# Side-chain swaps in a minibinder against an HPt domain-containing protein

The target is a protein from Desulfovibrionaceae that contains a histidine phosphotransfer (HPt) domain. Its site is mostly helical, with a hydrophobic patch bordered by charged side chains.

Target sequence, possibly one domain of the protein: MSEHSPDCIDIPRLRQRFDDDEALLAEIFEVFTKETPIRRASIEAALADGDLERLTGLAHSLKGVAATLLAEPLRQAAQTLEKAARAGDEPAVRAAVGPVLDLLERTMACLP

Starting minibinder, 71 residues: SVEKVLVRIHMRASAIVAPTSDLVAIAKKEGIDYDAVRFNAGKVKENLDTIGKLFKELEVAIKEEEAEAGQ

Co-folded model of the target and the binder:
Amino acid sequence: MSEHSPDCIDIPRLRQRFDDDEALLAEIFEVFTKETPIRRASIEAALADGDLERLTGLAHSLKGVAATLLAEPLRQAAQTLEKAARAGDEPAVRAAVGPVLDLLERTMACLP
Amino acid sequence: SVEKVLVRIHMRASAIVAPTSDLVAIAKKEGIDYDAVRFNAGKVKENLDTIGKLFKELEVAIKEEEAEAGQ
Repeated sequence: MSEHSPDCIDIPRLRQRFDDDEALLAEIFEVFTKETPIRRASIEAALADGDLERLTGLAHSLKGVAATLLAEPLRQAAQTLEKAARAGDEPAVRAAVGPVLDLLERTMACLP
Repeated sequence: SVEKVLVRIHMRASAIVAPTSDLVAIAKKEGIDYDAVRFNAGKVKENLDTIGKLFKELEVAIKEEEAEAGQ
């Protein structure tokens, strides 16, 4: 079972990664929180337009952000969407978007 | 540190991706939504202005680490 837990981000490990630099962590979380509604709307619009190239870029960017945040469930969901969109696999894209959007919201809710 | 400044740059650069792709999509539609243009362009500019400041901080961080390494 790769997934769980009430926390979508490994906060203790993230703090350790950045030397408990609370100012840096607050900045990273603020950028993520402010950009999430935009990312969500862009992903939904690209899906509605059938724009797989745009979805690939959006998913790739989100995968990188999730990796930086140690948000592994979100990173895996973004990676799945990226691979599906890059391959032109429309059924896989449709299956992968929901989990990405859900984890975006849950990851935001996990932020301190 | 150099790493922390690079992480901040990464986060800001990543935050540009969605609004820039949205600007391209807006430009393709019949009848441009100028409020959406202003919103997305504003997000792009805010992040670019911050990245510009971060490049200055990066130079400072590099010099500090070089000085520490050279002792």

The binder's first helix runs from the target's acidic loop residues Asp19 and Asp21, across Ile28, Val31 and Val65, to Ser42 and Arg54. Its second helix meets target Ile38. Structures and outcomes are computed, not measured, with binding changes reflecting how a predictive model rates each interface. Each variant is made from the working design, the best so far, and compared with it.

## 1. Alanine 15 to valine

Swapping alanine 15 to valine in the first helix puts the variant behind in the prediction. Ala15 rests against target Glu35. Valine also reaches target Val31, and binder Lys43 gains a salt bridge to Glu35. These gains do not explain the loss, though a β-branched residue may suit the helix less well.

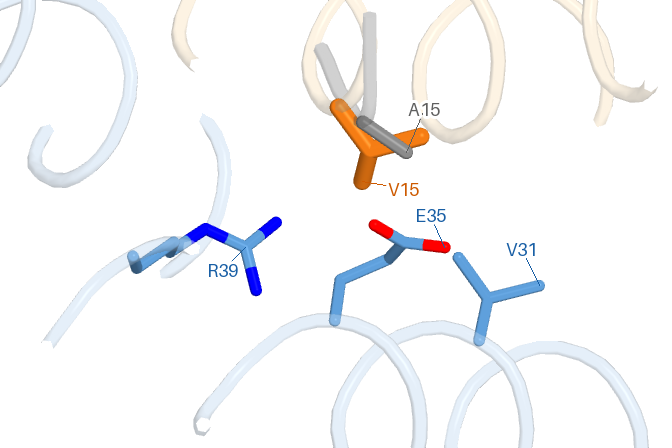
Alanine 15 to valine, with the old side chain in gray, the new in orange, and target Val31, Glu35 and Arg39 in blue. Here and below, any dashes link polar atoms that lie close in one sampled model; the text counts only contacts that most of the models share.

## 2. Phenylalanine 39 to arginine

Phenylalanine 39 to arginine, in the second helix, scores about level and is not kept. The ring lies against target Ile38, whereas arginine finds no lasting partner, suggesting that this contact contributes little.

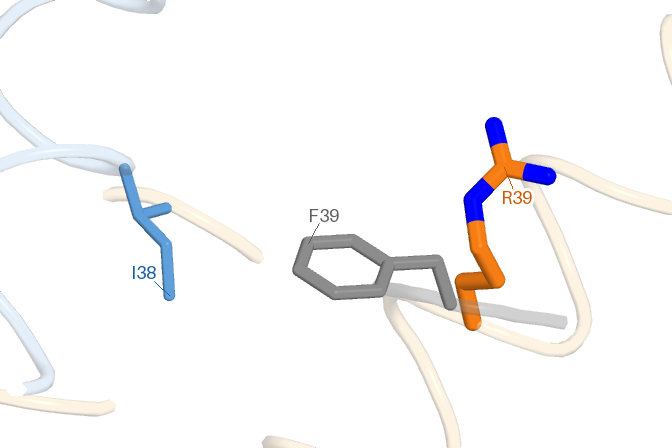
Phenylalanine 39 to arginine, beside target Ile38.

## 3. Methionine 11 to phenylalanine

With methionine 11 changed to phenylalanine, the variant scores below the working design. Met11 extends from the first helix among target Ile28, Val31, Val65 and Thr68. The ring trades Val31 for target Leu69, and may fit this hydrophobic patch less well than a flexible chain.

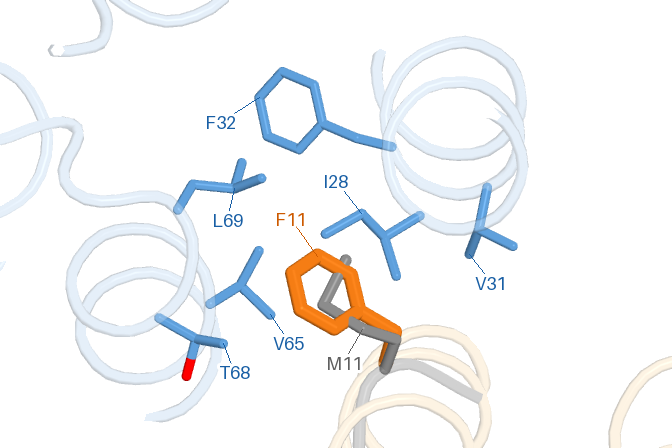
Methionine 11 to phenylalanine, among target Ile28, Val31, Val65, Thr68 and Leu69.

## 4. Histidine 10 to phenylalanine, alanine 25 to leucine

Histidine 10 to phenylalanine and alanine 25 to leucine, both in the first helix, together come out behind. His10 sits against target Gly64 and Thr68, hydrogen bonding to the glycine backbone and to the threonine. Phe10 cannot make those bonds and covers target Gly64 and Val65. Ala25 only grazes target Arg54, and leucine adds just a brush with target Asp49. Either swap could be responsible.

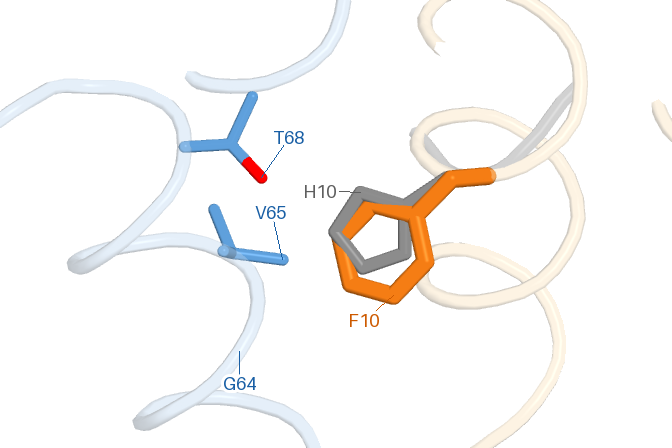
Histidine 10 to phenylalanine, near target Gly64, Val65 and Thr68.

## 5. Aspartate 22 to asparagine

Changing aspartate 22 to asparagine brings the variant out ahead in the prediction. Late in the first helix, Asp22 hydrogen bonds to target Ser42 and forms a salt bridge with target Arg54. Asn22 hydrogen bonds to both, and binder Ser21 gains a hydrogen bond to Arg54. A neutral amide may support this network at a lower cost of shedding water. This becomes the working design.

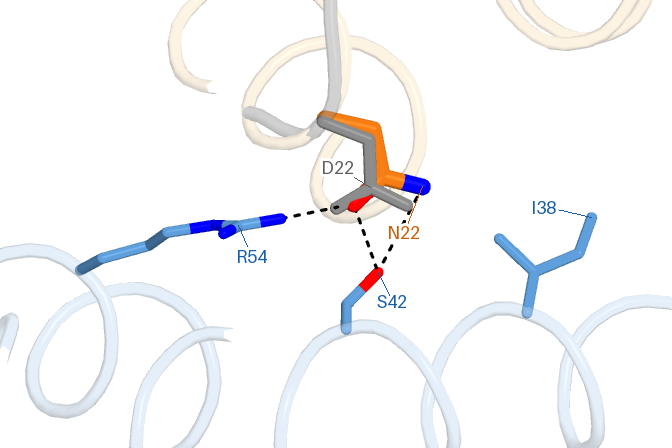
Aspartate 22 to asparagine, with target Ile38, Ser42 and Arg54.

## 6. Serine 14 to tyrosine, serine 21 to glutamine

Serine 14 to tyrosine with serine 21 to glutamine scores far below the working design. Ser14, midway along the first helix, only skims the target. Tyr14 presses on target Ser61, Gly64 and Val65, with backbone hydrogen bonds to Arg39 and Ser61. Gln21 touches target Arg54 and Leu58 but lacks serine's hydrogen bond, and binder Ala18 leaves target Ile38. The added bulk may unseat the helix.

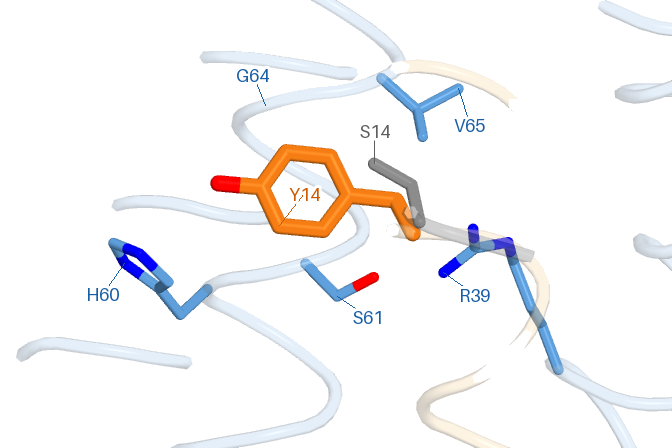
Serine 14 to tyrosine, near target Arg39, Ser61, Gly64 and Val65.

## 7. Lysine 4 to tryptophan, methionine 11 to phenylalanine

Pairing lysine 4 to tryptophan with methionine 11 to phenylalanine leaves the variant far behind. Near the start of the first helix, Lys4 forms salt bridges with target Asp19 and Asp21. Tryptophan lies against target Phe18, Asp19 and Leu24 but offers no charge. Phe11 repeats its contacts from variant 3, so the lost bridges plausibly compound an already unfavorable swap.

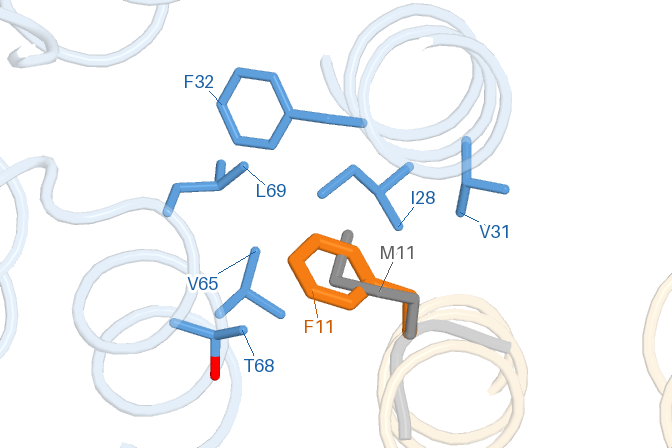
Methionine 11 to phenylalanine, with target Ile28, Val31, Val65, Thr68 and Leu69.

## 8. Valine 7 to isoleucine, serine 14 to alanine

Valine 7 to isoleucine and serine 14 to alanine leave the prediction essentially unchanged, and neither is kept. In the first helix, Val7 touches target Phe18, and the larger isoleucine adds Ile28 and Thr68. Ala14 replaces serine's glancing contacts with backbone hydrogen bonds to target Arg39 and Ser61. More contacts bring no evident benefit here.

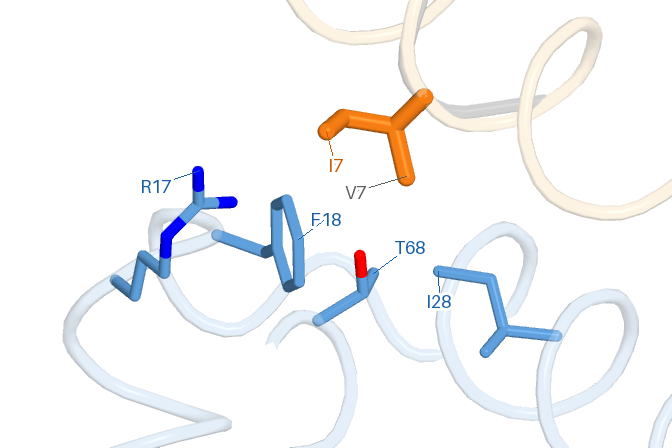
Valine 7 to isoleucine, near target Phe18, Ile28 and Thr68.

## 9. Lysine 29 to glycine

Lysine 29 to glycine, in a binder loop, roughly ties with the working design, which stays in place. A salt bridge to target Asp49 disappears, while binder Lys4 gains contact with target Phe18. The bridge may be dispensable, or the changes may cancel.

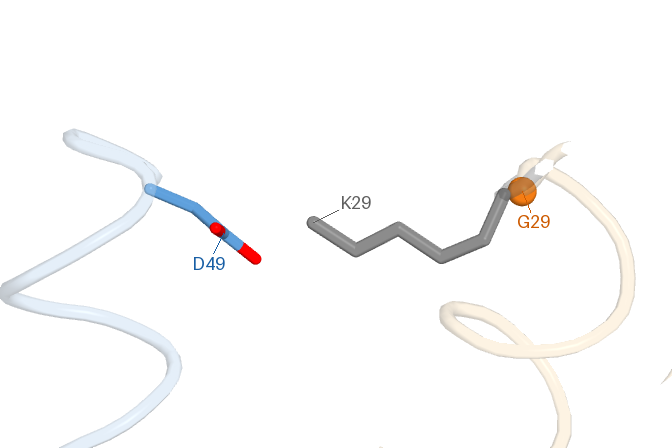
Lysine 29 to glycine, beside target Asp49.

## 10. Arginine 8 to threonine, alanine 15 to tyrosine

The variant combining arginine 8 to threonine and alanine 15 to tyrosine comes out far behind. Arg8, in the first helix, lies along target Leu24 and forms a salt bridge with Glu27, whereas the short threonine scarcely reaches the target. Tyr15 keeps alanine's contact with target Glu35 and adds Val31 and Val65. Meanwhile binder His10 loses target Thr68 and binder Met11 loses Val65, suggesting that the pair disturbs neighboring packing.

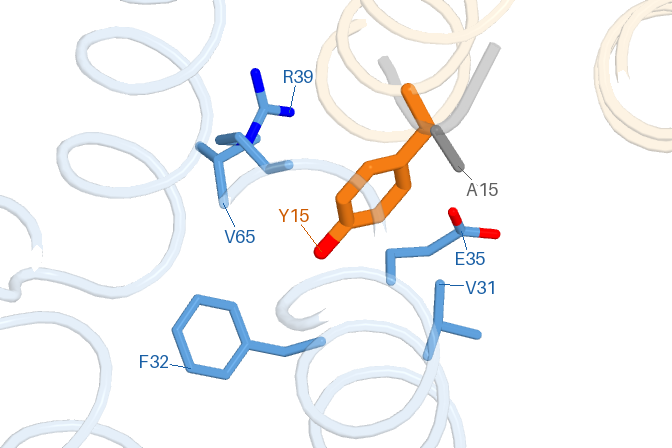
Alanine 15 to tyrosine, among target Val31, Glu35 and Val65.

## 11. Histidine 10 to phenylalanine, arginine 12 to histidine

Histidine 10 to phenylalanine with arginine 12 to histidine scores above the working design and replaces it. Phe10 gives up a hydrogen bond to target Thr68 but spreads over Gly64, Val65 and Thr68, where glycine's lack of a side chain may leave room for a flat ring. His12, also in the first helix, keeps arginine's contact with target Val31 and adds a hydrogen bond to Glu27. Since Phe10 also appears in the unsuccessful variant 4, its companions seem to matter, and neither swap can be credited alone.

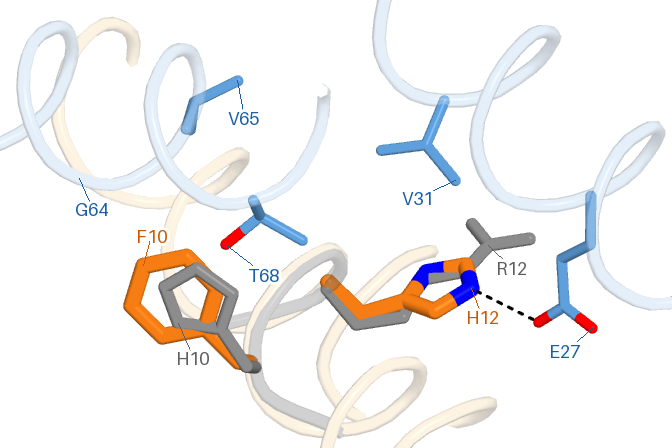
Histidine 10 to phenylalanine and arginine 12 to histidine, with target Glu27, Val31, Gly64, Val65 and Thr68.

## 12. Lysine 4 to glutamate, phenylalanine 39 to leucine

Lysine 4 to glutamate plus phenylalanine 39 to leucine falls behind in the prediction. Glu4 still touches target Leu24 but puts a negative charge beside Asp19 and Asp21, lysine's former partners. Leu39 loses the ring's contact with target Ile38. Because variant 2 tolerates that loss, repulsion is the likelier cause.

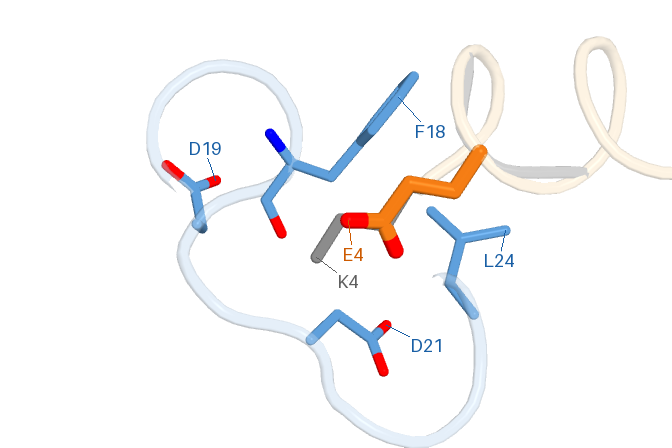
Lysine 4 to glutamate, near target Asp19, Asp21 and Leu24.

## 13. Arginine 8 to histidine, phenylalanine 10 to tryptophan

Swapping arginine 8 to histidine and phenylalanine 10 to tryptophan gives a variant that scores far below the working design. His8 stays against target Leu24 and Glu27, but a hydrogen bond replaces the salt bridge. Trp10 covers the same residues as Phe10, while binder Met11 loses target Val31. Both the lost charge and the larger ring may contribute.

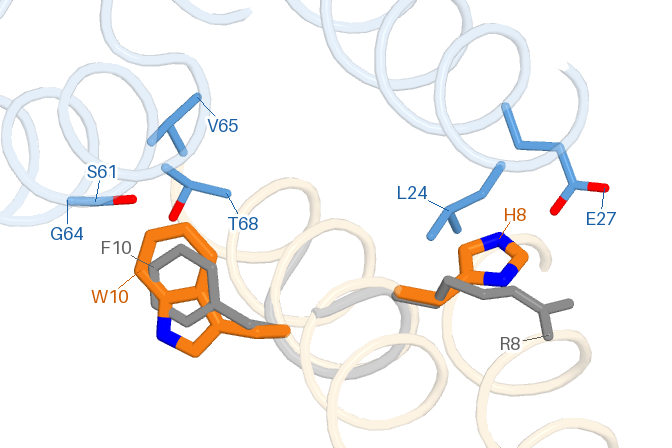
Arginine 8 to histidine and phenylalanine 10 to tryptophan, with target Leu24, Glu27, Gly64, Val65 and Thr68.

## 14. Valine 7 to isoleucine, serine 14 to alanine

Valine 7 to isoleucine and serine 14 to alanine, now alongside binder Phe10 and His12, again score about level and are not kept. Ile7 adds target Thr68 to valine's contact with Phe18, and Ala14 exchanges serine's marginal contacts for a backbone hydrogen bond to target Ser61. The pair appears neutral in both backgrounds.

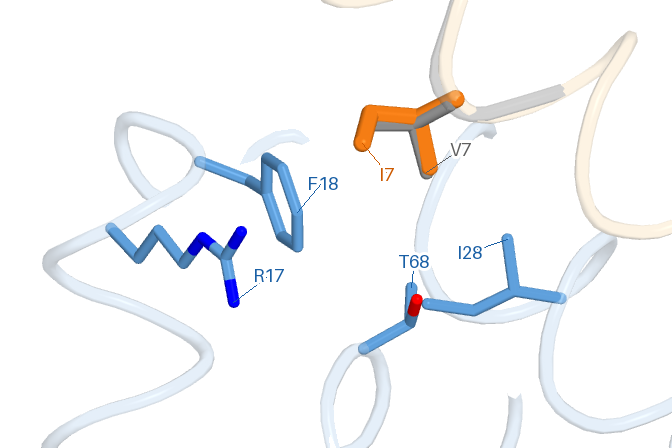
Valine 7 to isoleucine, with target Phe18, Ile28 and Thr68.

## 15. Aspartate 35 to glutamate

Aspartate 35 to glutamate, in the binder's second helix, makes no appreciable difference to the prediction, and the working design stands. Neither residue holds a contact with the target, and the charge is unchanged.

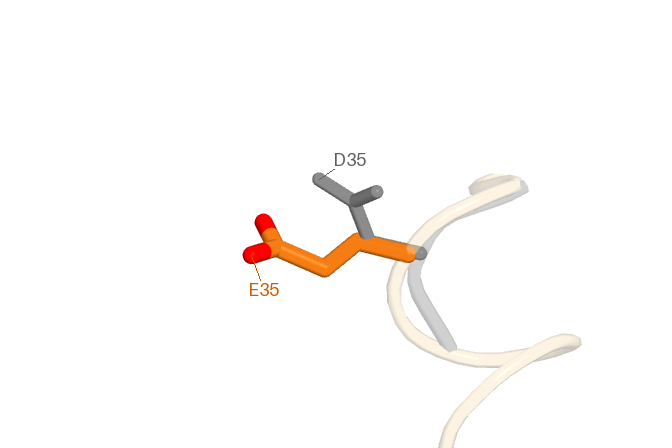
Aspartate 35 to glutamate, with no target residue near enough to draw.

## 16. Phenylalanine 10 to serine, alanine 18 to asparagine

Together, phenylalanine 10 to serine and alanine 18 to asparagine come out far behind. Ser10 abandons the ring's contacts with target Gly64, Val65 and Thr68. Further along the first helix, Ala18 rests on target Ile38, whereas Asn18 meets Arg39 and Ser42 and hydrogen bonds to Glu35. Packing is also lost between binder Ala15 and target Glu35, and between binder Ser21 and target Arg54. The new bond apparently cannot offset these losses.

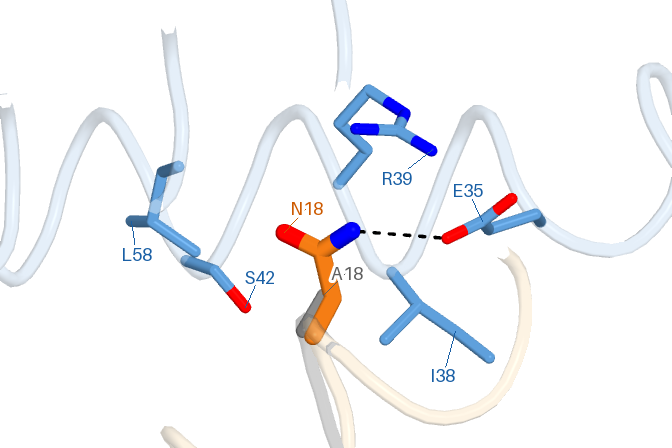
Alanine 18 to asparagine, among target Glu35, Ile38, Arg39 and Ser42.

## 17. Lysine 4 to tryptophan, alanine 18 to lysine

Lysine 4 to tryptophan combined with alanine 18 to lysine scores far below the working design. The binder cannot be placed reliably, so its new contacts are unknown. Tryptophan cannot form lysine's salt bridges to target Asp19 and Asp21, and a long lysine may not fit where alanine meets target Ile38.

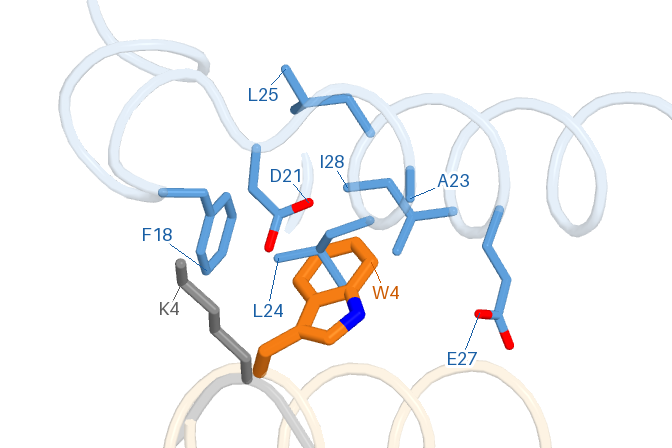
Lysine 4 to tryptophan, with the variant overlaid on the earlier design's pose near target Phe18, Asp21 and Leu24.

## 18. Serine 14 to alanine, lysine 43 to glutamine

Serine 14 to alanine with lysine 43 to glutamine comes out ahead, and both are kept. Where serine only skims the target, Ala14 makes a backbone hydrogen bond to target Arg39. Gln43, in the second helix, touches target Ile38 as lysine does, and binder Met11 loses target Val31. These contacts do not clearly explain the gain. Ala14 is neutral when paired with Ile7, which hints at Gln43 or the combination, but neither swap is tested alone.

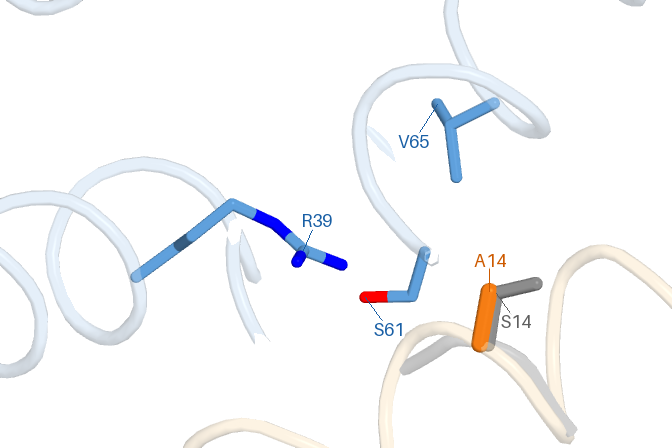
Serine 14 to alanine, near target Arg39, Ser61 and Val65.

## What the target asks of a binder

Variant 18 is the best design overall and comes out far ahead of the start in the prediction. It carries Phe10, His12, Ala14, Asn22 and Gln43, and its interface is modelled with confidence.

Final sequence: SVEKVLVRIFMHAAAIVAPTSNLVAIAKKEGIDYDAVRFNAGQVKENLDTIGKLFKELEVAIKEEEAEAGQ

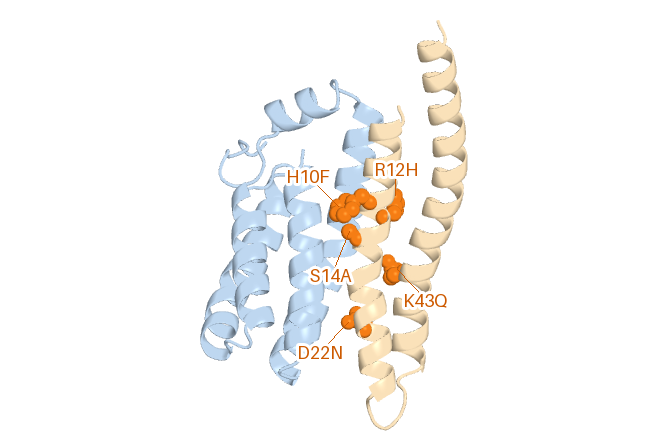
The final complex, with the target in pale blue, the binder in pale orange and side chains that differ from the start as orange spheres.

The binder's first helix carries most of the interface. Near its start, the predictions favor positive charge, with Lys4 facing target Asp19 and Asp21, and Arg8 facing target Glu27. Every variant replacing either falls behind, although each includes a second swap.

In the middle, they favor hydrophobic side chains of fitting size: valine or isoleucine at position 7 against target Phe18, and methionine over phenylalanine at 11 among target Ile28, Val65 and Thr68. Phe10 over target Gly64 and Val65 is favored in company with His12, which hydrogen bonds to target Glu27. Variants with serine or tryptophan at 10, each paired with another swap, fare much worse.

Further along, the predictions favor small residues at binder positions 14, 15, 18 and 21, and a neutral amide at 22 to bond with target Ser42 and Arg54, the only gain traced to a single swap. The loop and second helix appear more tolerant, with Gln43 favored alongside Ala14. What the predictions suggest avoiding is negative charge near the target's acidic loop, loss of the salt bridges from positions 4 and 8, and bulk at the small positions, even when it adds contacts.